The target is a DUF4258 domain-containing protein from Bacteria candidate phyla.

Target sequence: MQVRFTVHALRKFALLRRHGVSVSKRQVVGAVEEPDRVDYSRLPLLIAQVGWDKRRVLRVVYKVEGGTKIVITFYPGMKSQYEKES

Starting nanobody, numbered sequentially along its chain: QLQLQESGPGLVKPSETLSLTCTVSGGSISDDEHVEGWIRQPPGKGLEWIGHIFVGEPPDYEPSLENRVTISVDTSKNQFSLKLSSVTAADTAVYYCARIDDDNGGQHRGQGTLVTVSS

Here is the predicted structure of the unmutated complex.
């Protein structure tokens, strides 16, 4: 399985770092490959979600093309907003 | 409040160029926190992402379409557009314009417009 990043997704690491959120490429790839859950409400885009810290999750927006997952963007979110089911 | 509206011809002849415009109201497309794009759904098939553009960055297109597709932005009219050249019957689909909020993954999508490629 192959994971690729758009130009915007690569820029997102620096954008988030400027706001005090340090996310590594390995963490984003890990989220897409082994998510805690996938939000399908935004098809054809998928949102992979994994725990980030005690209060937050990492959400990764991606699309699937020919067996390749292509990351478009990612952002932290509050668990209270995104974890309705345990 | 945010609304996206597709416009353009519903019938295009083979080998010609499909051209659609998306008009955005209730928000600005010059904001660097949003991604604008196009989706289509061929009859009896799932939704396909055609491509997207983030203002100030190169567009990212579906690889199978990248030689035929252009997505552009007109910030003065708060519009973005799709051109798909050399169309065939395989390009018949409902076309939707869409916007992705970069900070929460929200997707706003127009109602869709059917484009038929036919002689």
């Amino acid at each position: 399985m192959q994971v690729r990043f758009t130009v915007h997704a690569l820029r997102k690491f620096a954008l988030l770092r400027r706001h005090g959120v340090s996310v590594s490429k390995r963490q984003v790839v890990g989220a897409v490959e082994e998510p805690d859950r996938v939000d399908y409400s935004r098809l054809p885009l998928l949102i992979a979600q994994v725990g980030w810290d005690k209060r937050r999750v990492l959400r990764v927006v991606y699309k699937v093309e020919g067996g390749t997952k292509i990351v478009i963007t990612f952002y932290p979110g509050m668990k209270s907003q995104y974890e309705k089911e345990s | 409040q945010l609304q996206l509206q597709e416009s353009g011809p519903g019938l295009v002849k083979p080998s010609e160029t499909l051209s659609l415009t998306c008009t955005v109201s209730g928000g600005s497309i010059s904001d660097d926190e949003h991604v604008e794009g196009w989706i289509r759904q061929p009859p009896g098939k799932g939704l396909e992402w055609i491509g997207h553009i983030f203002v100030g960055e190169p567009p990212d297109y579906e690889p199978s379409l990248e030689n035929r597709v252009t997505i552009s932005v007109d910030t003065s009219k708060n519009q973005f557009s799709l051109k798909l050249s050399s169309v065939t019957a395989a390009d018949t689909a409902v076309y939707y314009c869409a916007r992705i909020d970069d900070d929460n993954g929200g997707q706003h999508r127009g109602q869709g417009t059917l484009v038929t490629v036919s002689s």

Every structure and binding outcome here is a computed prediction, with no experimental measurement behind it.

## Mutant 1: F54E+D102E

The starting nanobody is the first incumbent, and its placement on the target is too uncertain to assign contacts. What happens when F54E+D102E puts an acid in CDR2 and lengthens one in CDR3?

Prediction: The pair is predicted to diminish binding and is dropped. The mutant has no reliable placement either, so contacts cannot explain why.

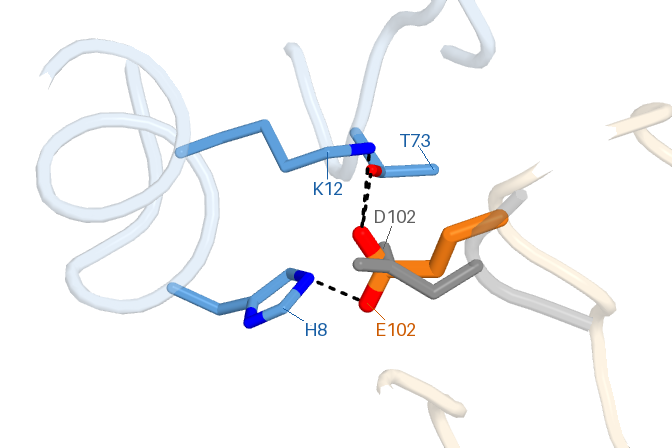
D102E is shown with target His8, Lys12 and Thr73, the old side chain in gray, the new in orange and the target's residues in blue. Throughout, dashed lines are the polar contacts of just the one model drawn; the description keeps to bonds found in a majority of the models.

## Mutant 2: F54M

Binder Phe54, in CDR2, has no assignable partner. How does F54M, which trades its ring for a flexible nonpolar chain, fare?

Prediction: Predicted affinity decreases, and Phe54 stays. The binding geometry remains unresolved, leaving the cause unclear.

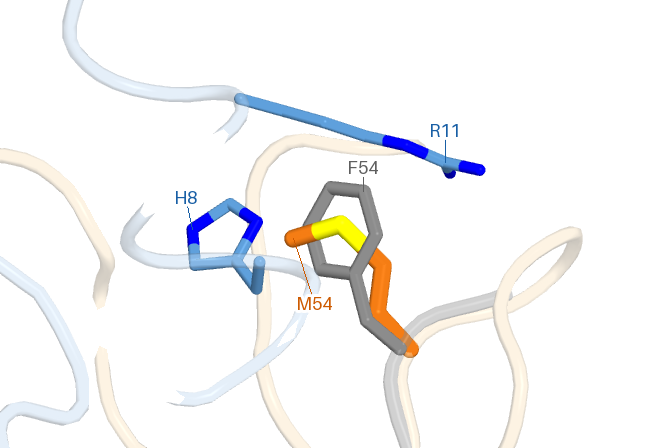
F54M is shown with target His8 and Arg11.

## Mutant 3: Q107D

The contacts of binder Gln107, in CDR3, are likewise unknown. What does a negative charge do here, in Q107D?

Prediction: It is expected to diminish binding, so the incumbent stands. No dependable interface emerges to suggest a reason.

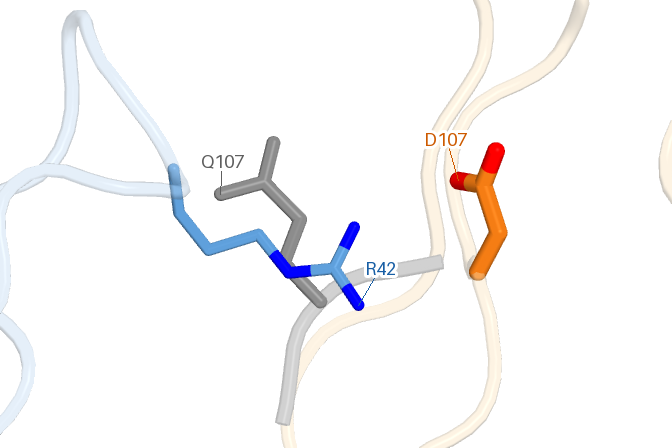
Q107D is shown with target Arg42, the old binder superimposed on the new pose.

## Mutant 4: Q107M

Suppose the same unplaced Gln107 exchanges its polar amide for a thioether. What follows from Q107M?

Prediction: Predicted affinity increases, and this mutant becomes the incumbent. The nanobody now adopts a defined position, with Met107 against target Arg42 and Leu45. Methionine probably suits the leucine and the arginine's hydrocarbon stem better than glutamine or aspartate does.

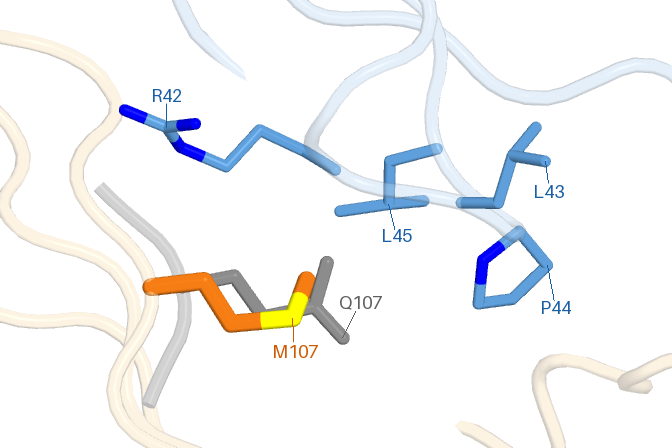
Q107M is shown with target Arg42, Leu43, Pro44 and Leu45.

## Mutant 5: P58W

In CDR2, binder Pro58 rests on target Val7. How does that contact respond to the much larger side chain of P58W?

Prediction: The substitution is predicted to diminish binding, and proline is retained. Trp58 finds no consistent partner on the target. The site may need a compact residue, or the loop may depend on proline's rigidity.

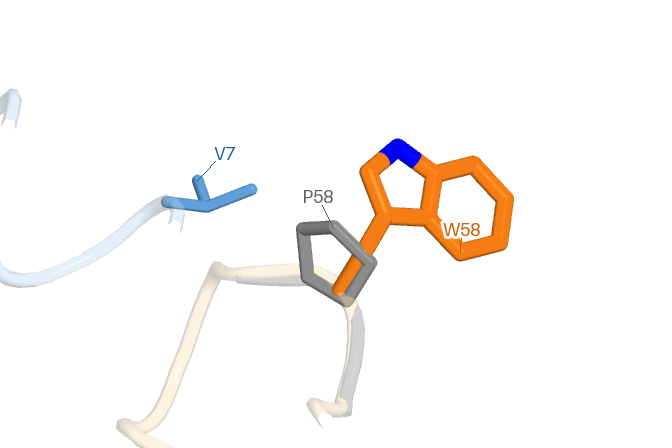
P58W is shown with target Val7.

## Mutant 6: G105S

Binder Gly105, in CDR3, hydrogen-bonds through its backbone to target Arg42. What comes of adding a small side chain with G105S?

Prediction: Predicted affinity decreases sharply, so glycine stays. The nanobody can no longer be placed reliably. Perhaps the loop needs a backbone shape that favors glycine, or there is no room for serine.

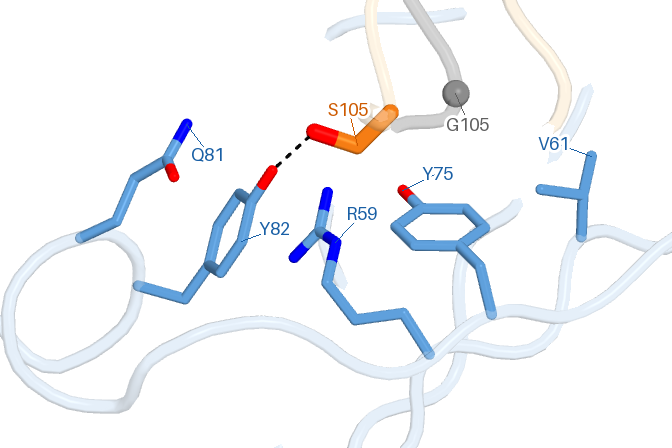
G105S is shown with target Arg59, Val61, Tyr75, Gln81 and Tyr82.

## Mutant 7: I100D

Binder Ile100, in CDR3, lies against target Leu45. What is the effect of replacing its branched hydrocarbon with a carboxylate, in I100D?

Prediction: This is predicted to diminish binding greatly, and the incumbent is kept. The mutant loses its well-defined position on the target. A likely cause is the cost of stripping water from a charge beside leucine, which offers no polar partner in return.

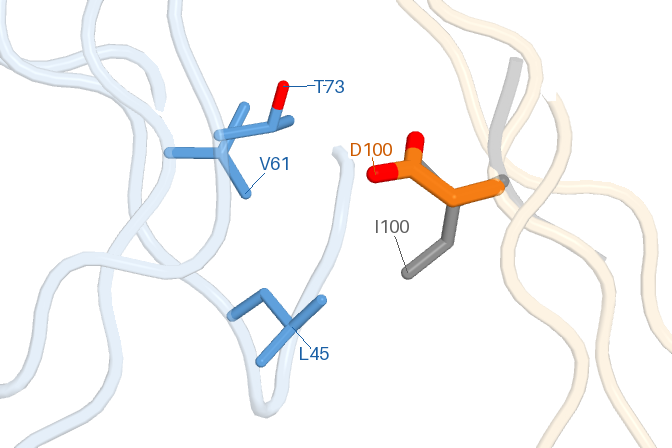
I100D is shown with target Leu45, Val61 and Thr73, the mutant superimposed on the earlier design's pose.

## Mutant 8: V35F

In CDR1, binder Val35 only grazes target His8. What does V35F do by placing an aromatic ring there?

Prediction: Predicted affinity increases greatly, and V35F joins Q107M in the incumbent. Phe35 sits against target His8, Ile72 and Thr73, apparently filling space that valine cannot reach. That seems to outweigh the losses elsewhere: binder Glu57 gives up a hydrogen bond to the target's His8 backbone, and binder Asp60 and Met107 leave target Thr6 and Leu45, respectively.

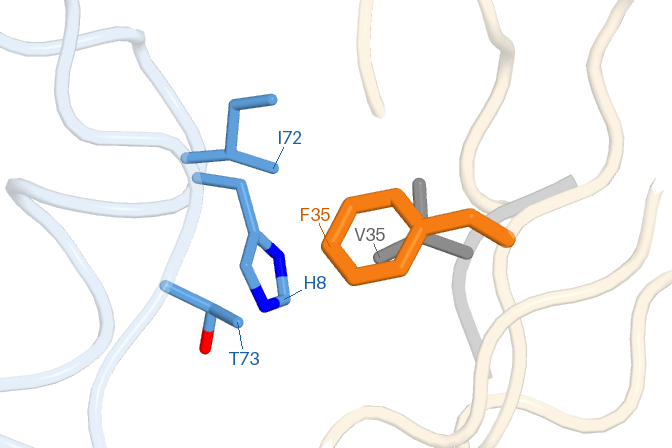
V35F is shown with target His8, Ile72 and Thr73.

## Mutant 9: D103I+M107Y

Within the binder's CDR3, Asp103 brushes target Tyr75, while Met107 leans on target Arg42. How does D103I+M107Y, removing a charge and adding a ring, turn out?

Prediction: The pair is predicted to diminish binding severely and is discarded. Ile103 and Tyr107 merely repeat the old contacts, while binder Ile100 leaves target Leu45. Hydrogen bonds also vanish between the binder's Asn104 backbone and target Tyr75, and between binder Arg109 and the target's Leu43 backbone. The loop may be displaced, though neither substitution can be blamed alone.

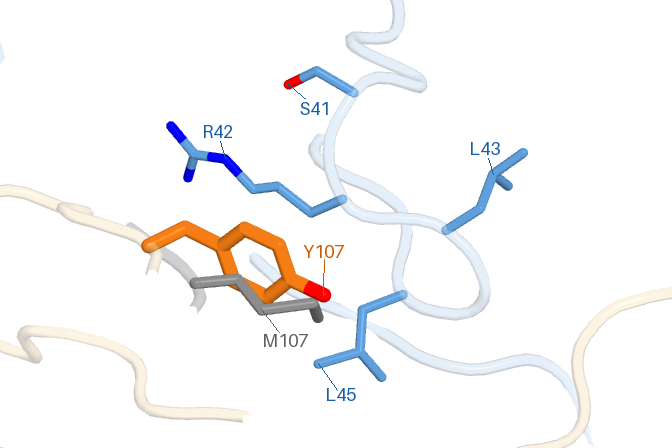
M107Y is shown with target Ser41, Arg42, Leu43 and Leu45.

## Mutant 10: D60T+D102Q

Binder Asp60, in CDR2, forms a salt bridge with target Lys63 but lies near the target's similarly charged Glu65. Binder Asp102, in CDR3, hydrogen-bonds to target His8 and Thr73, nestles against His8 and Lys12, and holds that lysine by a salt bridge and a backbone hydrogen bond. What if D60T+D102Q neutralizes both acids?

Prediction: Predicted affinity decreases steeply, and both aspartates stay. Thr60 hardly reaches target Lys63, while Gln102 hydrogen-bonds to the same partners without the salt bridge. Binder Phe35 shifts from target His8 and Thr73 to Leu45, and binder Arg109 releases the target's Leu43 backbone.

Binder Phe54 gains contact with target Ile72, and binder Asp103 pairs with target Lys12, apparently without compensating. The lost charges or the rearrangement could be responsible, and the two substitutions cannot be separated here.

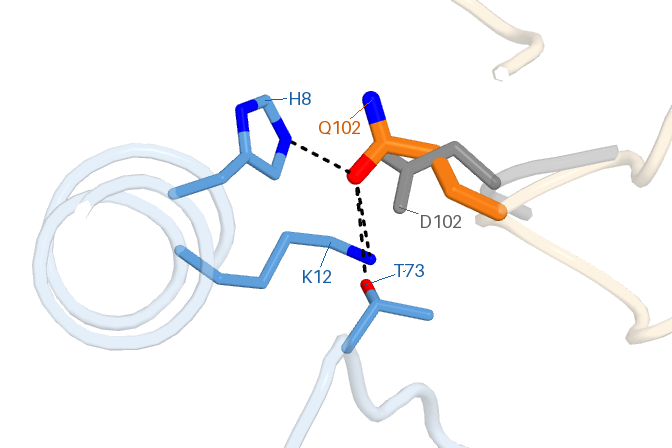
D102Q is shown with target His8, Lys12 and Thr73.

## Mutant 11: G106R

Binder Gly106, in CDR3, makes only glancing contact with target Arg42. What happens when G106R introduces a long, positive side chain?

Prediction: Predicted affinity is essentially unchanged, and the incumbent remains. Arg106 also just skims target Arg42, although binder Met107 regains target Leu45. The new side chain may point toward solvent, where it would matter little.

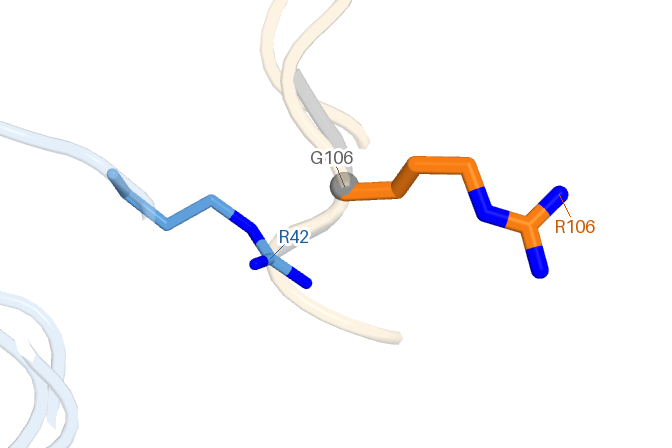
G106R is shown with target Arg42.

## Mutant 12: H52L

In CDR2, binder His52 presses against target Ile72. How does the wholly nonpolar side chain of H52L compare?

Prediction: Leucine is predicted to diminish binding, so histidine is kept. Leu52 still meets target Ile72, but binder Arg109 loses its hydrogen bond to the target's Leu43 backbone. Histidine's flat, polar ring may help set the binder's orientation in a way leucine cannot.

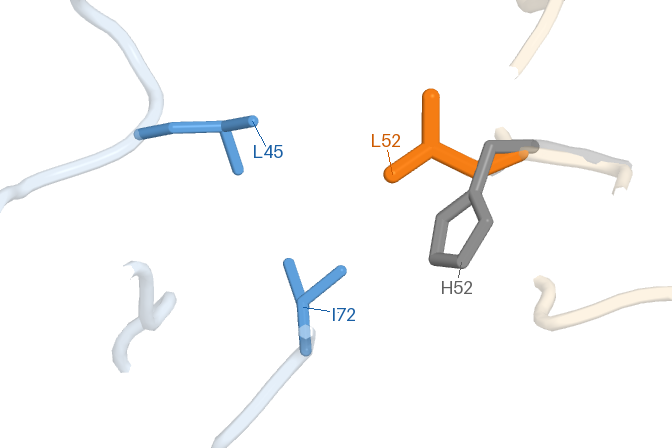
H52L is shown with target Leu45 and Ile72.

## Mutant 13: I100L+D103W

Binder Ile100 contacts target Leu45, and binder Asp103 scarcely reaches target Tyr75. What does I100L+D103W, reshaping one CDR3 side chain and enlarging another, bring about?

Prediction: The pair is predicted to boost binding, and both substitutions enter the incumbent. Leu100 keeps the contact with target Leu45, while Trp103 lies across the target's helical residues Lys12, Leu15, Leu16 and His19. The binder's Gly105 backbone gains a hydrogen bond to target Tyr75, and binder Met107 returns to Leu45. Covering the helix with a broad ring plausibly helps, but neither substitution is tested alone.

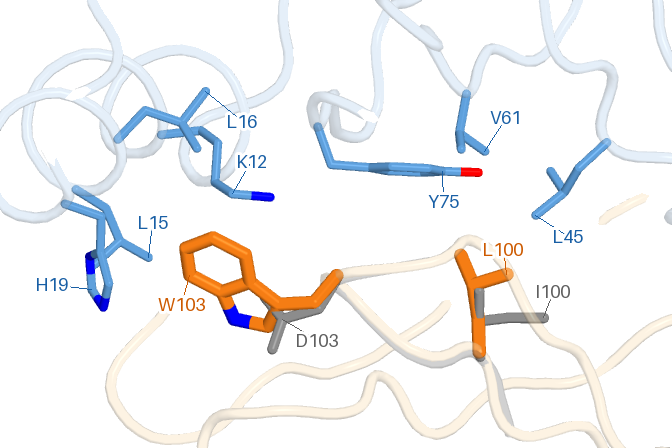
D103W and I100L are shown with target Lys12, Leu15, Leu16, His19, Leu45, Val61 and Tyr75.

## Mutant 14: E57Q

Binder Glu57, in CDR2, lies against target His8 and Arg11, hydrogen-bonding to the first and forming a salt bridge with the second. What results when E57Q keeps the shape but removes the charge?

Prediction: Computed affinity holds about steady, and Glu57 stays. Gln57 preserves the packing and the hydrogen bond to target His8. The salt bridge goes, as do backbone hydrogen bonds from binder Gly56 to target Arg11 and from binder Gly105 to target Tyr75. Fit seems to matter more than charge here.

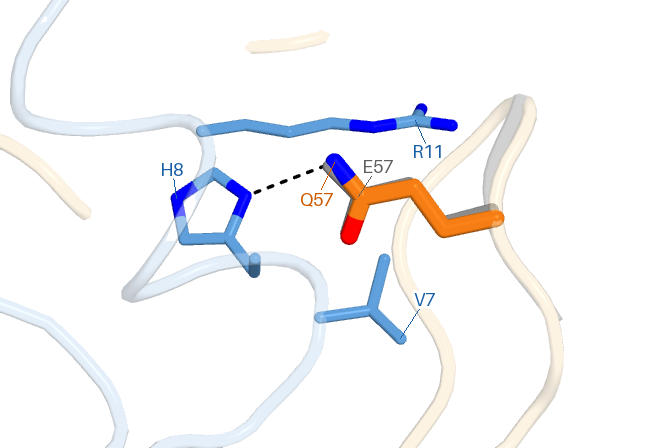
E57Q is shown with target Val7, His8 and Arg11.

## Mutant 15: G56N+D60Q

The backbone of binder Gly56 hydrogen-bonds to target Arg11, and binder Asp60 pairs with target Lys63. How does CDR2 take the two amides of G56N+D60Q?

Prediction: There is little change in predicted affinity, and neither is adopted. Asn56 maintains the backbone bond, Gln60 trades the salt bridge for contact with target Thr6, and binder Gly105 loses its bond to target Tyr75. Both positions appear tolerant, although opposing effects could be cancelling.

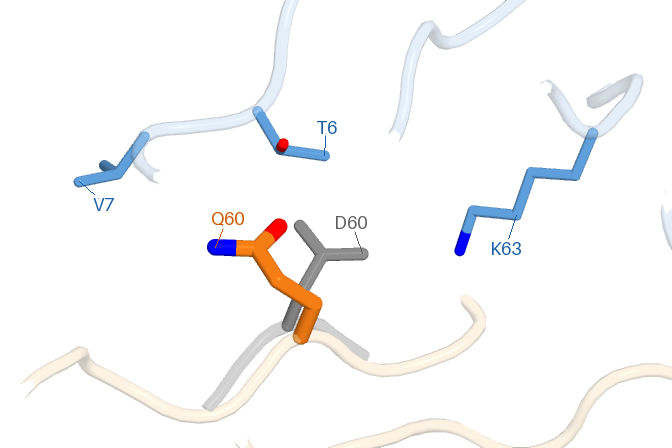
D60Q is shown with target Thr6, Val7 and Lys63.

## Mutant 16: D60Y

Binder Asp60 still forms its salt bridge with target Lys63. Where does D60Y, an exchange of acid for phenol, lead?

Prediction: Modelled affinity stays about level, so the incumbent is retained. Tyr60 rests on target Thr6, Lys63 and Ile70 and hydrogen-bonds to that lysine, which now pairs with the binder's framework Glu62. These contacts may simply make up for the original salt bridge.

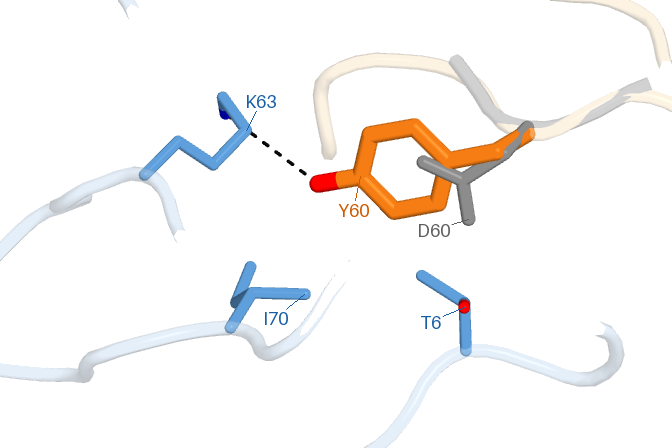
D60Y is shown with target Thr6, Lys63 and Ile70.

## What this target wants from a binder

The best design overall is mutant 13, carrying V35F+I100L+D103W+Q107M. Its interface is modelled with confidence, and its predicted affinity is far above that of the start.

Final sequence: QLQLQESGPGLVKPSETLSLTCTVSGGSISDDEHFEGWIRQPPGKGLEWIGHIFVGEPPDYEPSLENRVTISVDTSKNQFSLKLSSVTAADTAVYYCARLDDWNGGMHRGQGTLVTVSS

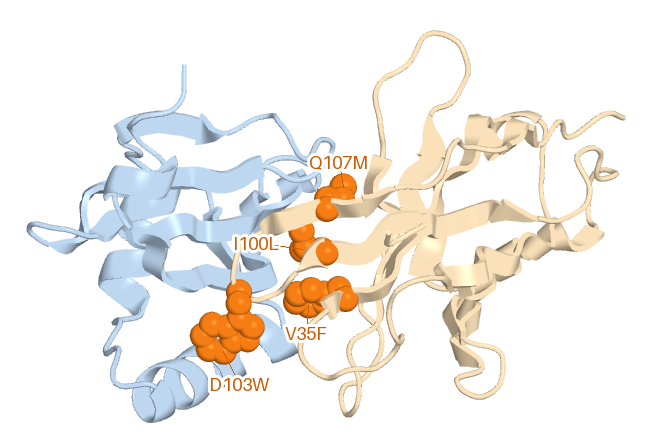
The whole final complex is shown with the target in pale blue, the binder in pale orange and the side chains that differ from the start as orange spheres.

The predictions favor nonpolar side chains matched to particular patches. The clearest cases are phenylalanine at binder position 35, against target His8, Ile72 and Thr73, and methionine at 107, against target Arg42 and Leu45. Leucine at binder position 100 and tryptophan at 103 are favored as a pair, covering target Leu45 and the helix from Lys12 to His19. The binder's framework residues Ile39, Leu47 and Trp49 add packing around target Pro44.

They also favor keeping the binder's Gly105, whose backbone bonds to target Arg42 and Tyr75, and its His52, Phe54 and Pro58, which meet target Ile72, His8 and Val7, respectively. Binder Asp102, engaging target His8, Lys12 and Thr73, looks worth preserving, though it is only ever changed alongside another residue. Binder positions 56, 57 and 106 appear more forgiving, and 60 accepts glutamine or tyrosine, all without predicted gain.

In the binder, the predictions argue against aspartate at 100 or 107, even a small serine at 105, tryptophan at 58, leucine at 52 and methionine at 54, along with the combinations F54E+D102E, D103I+M107Y and D60T+D102Q.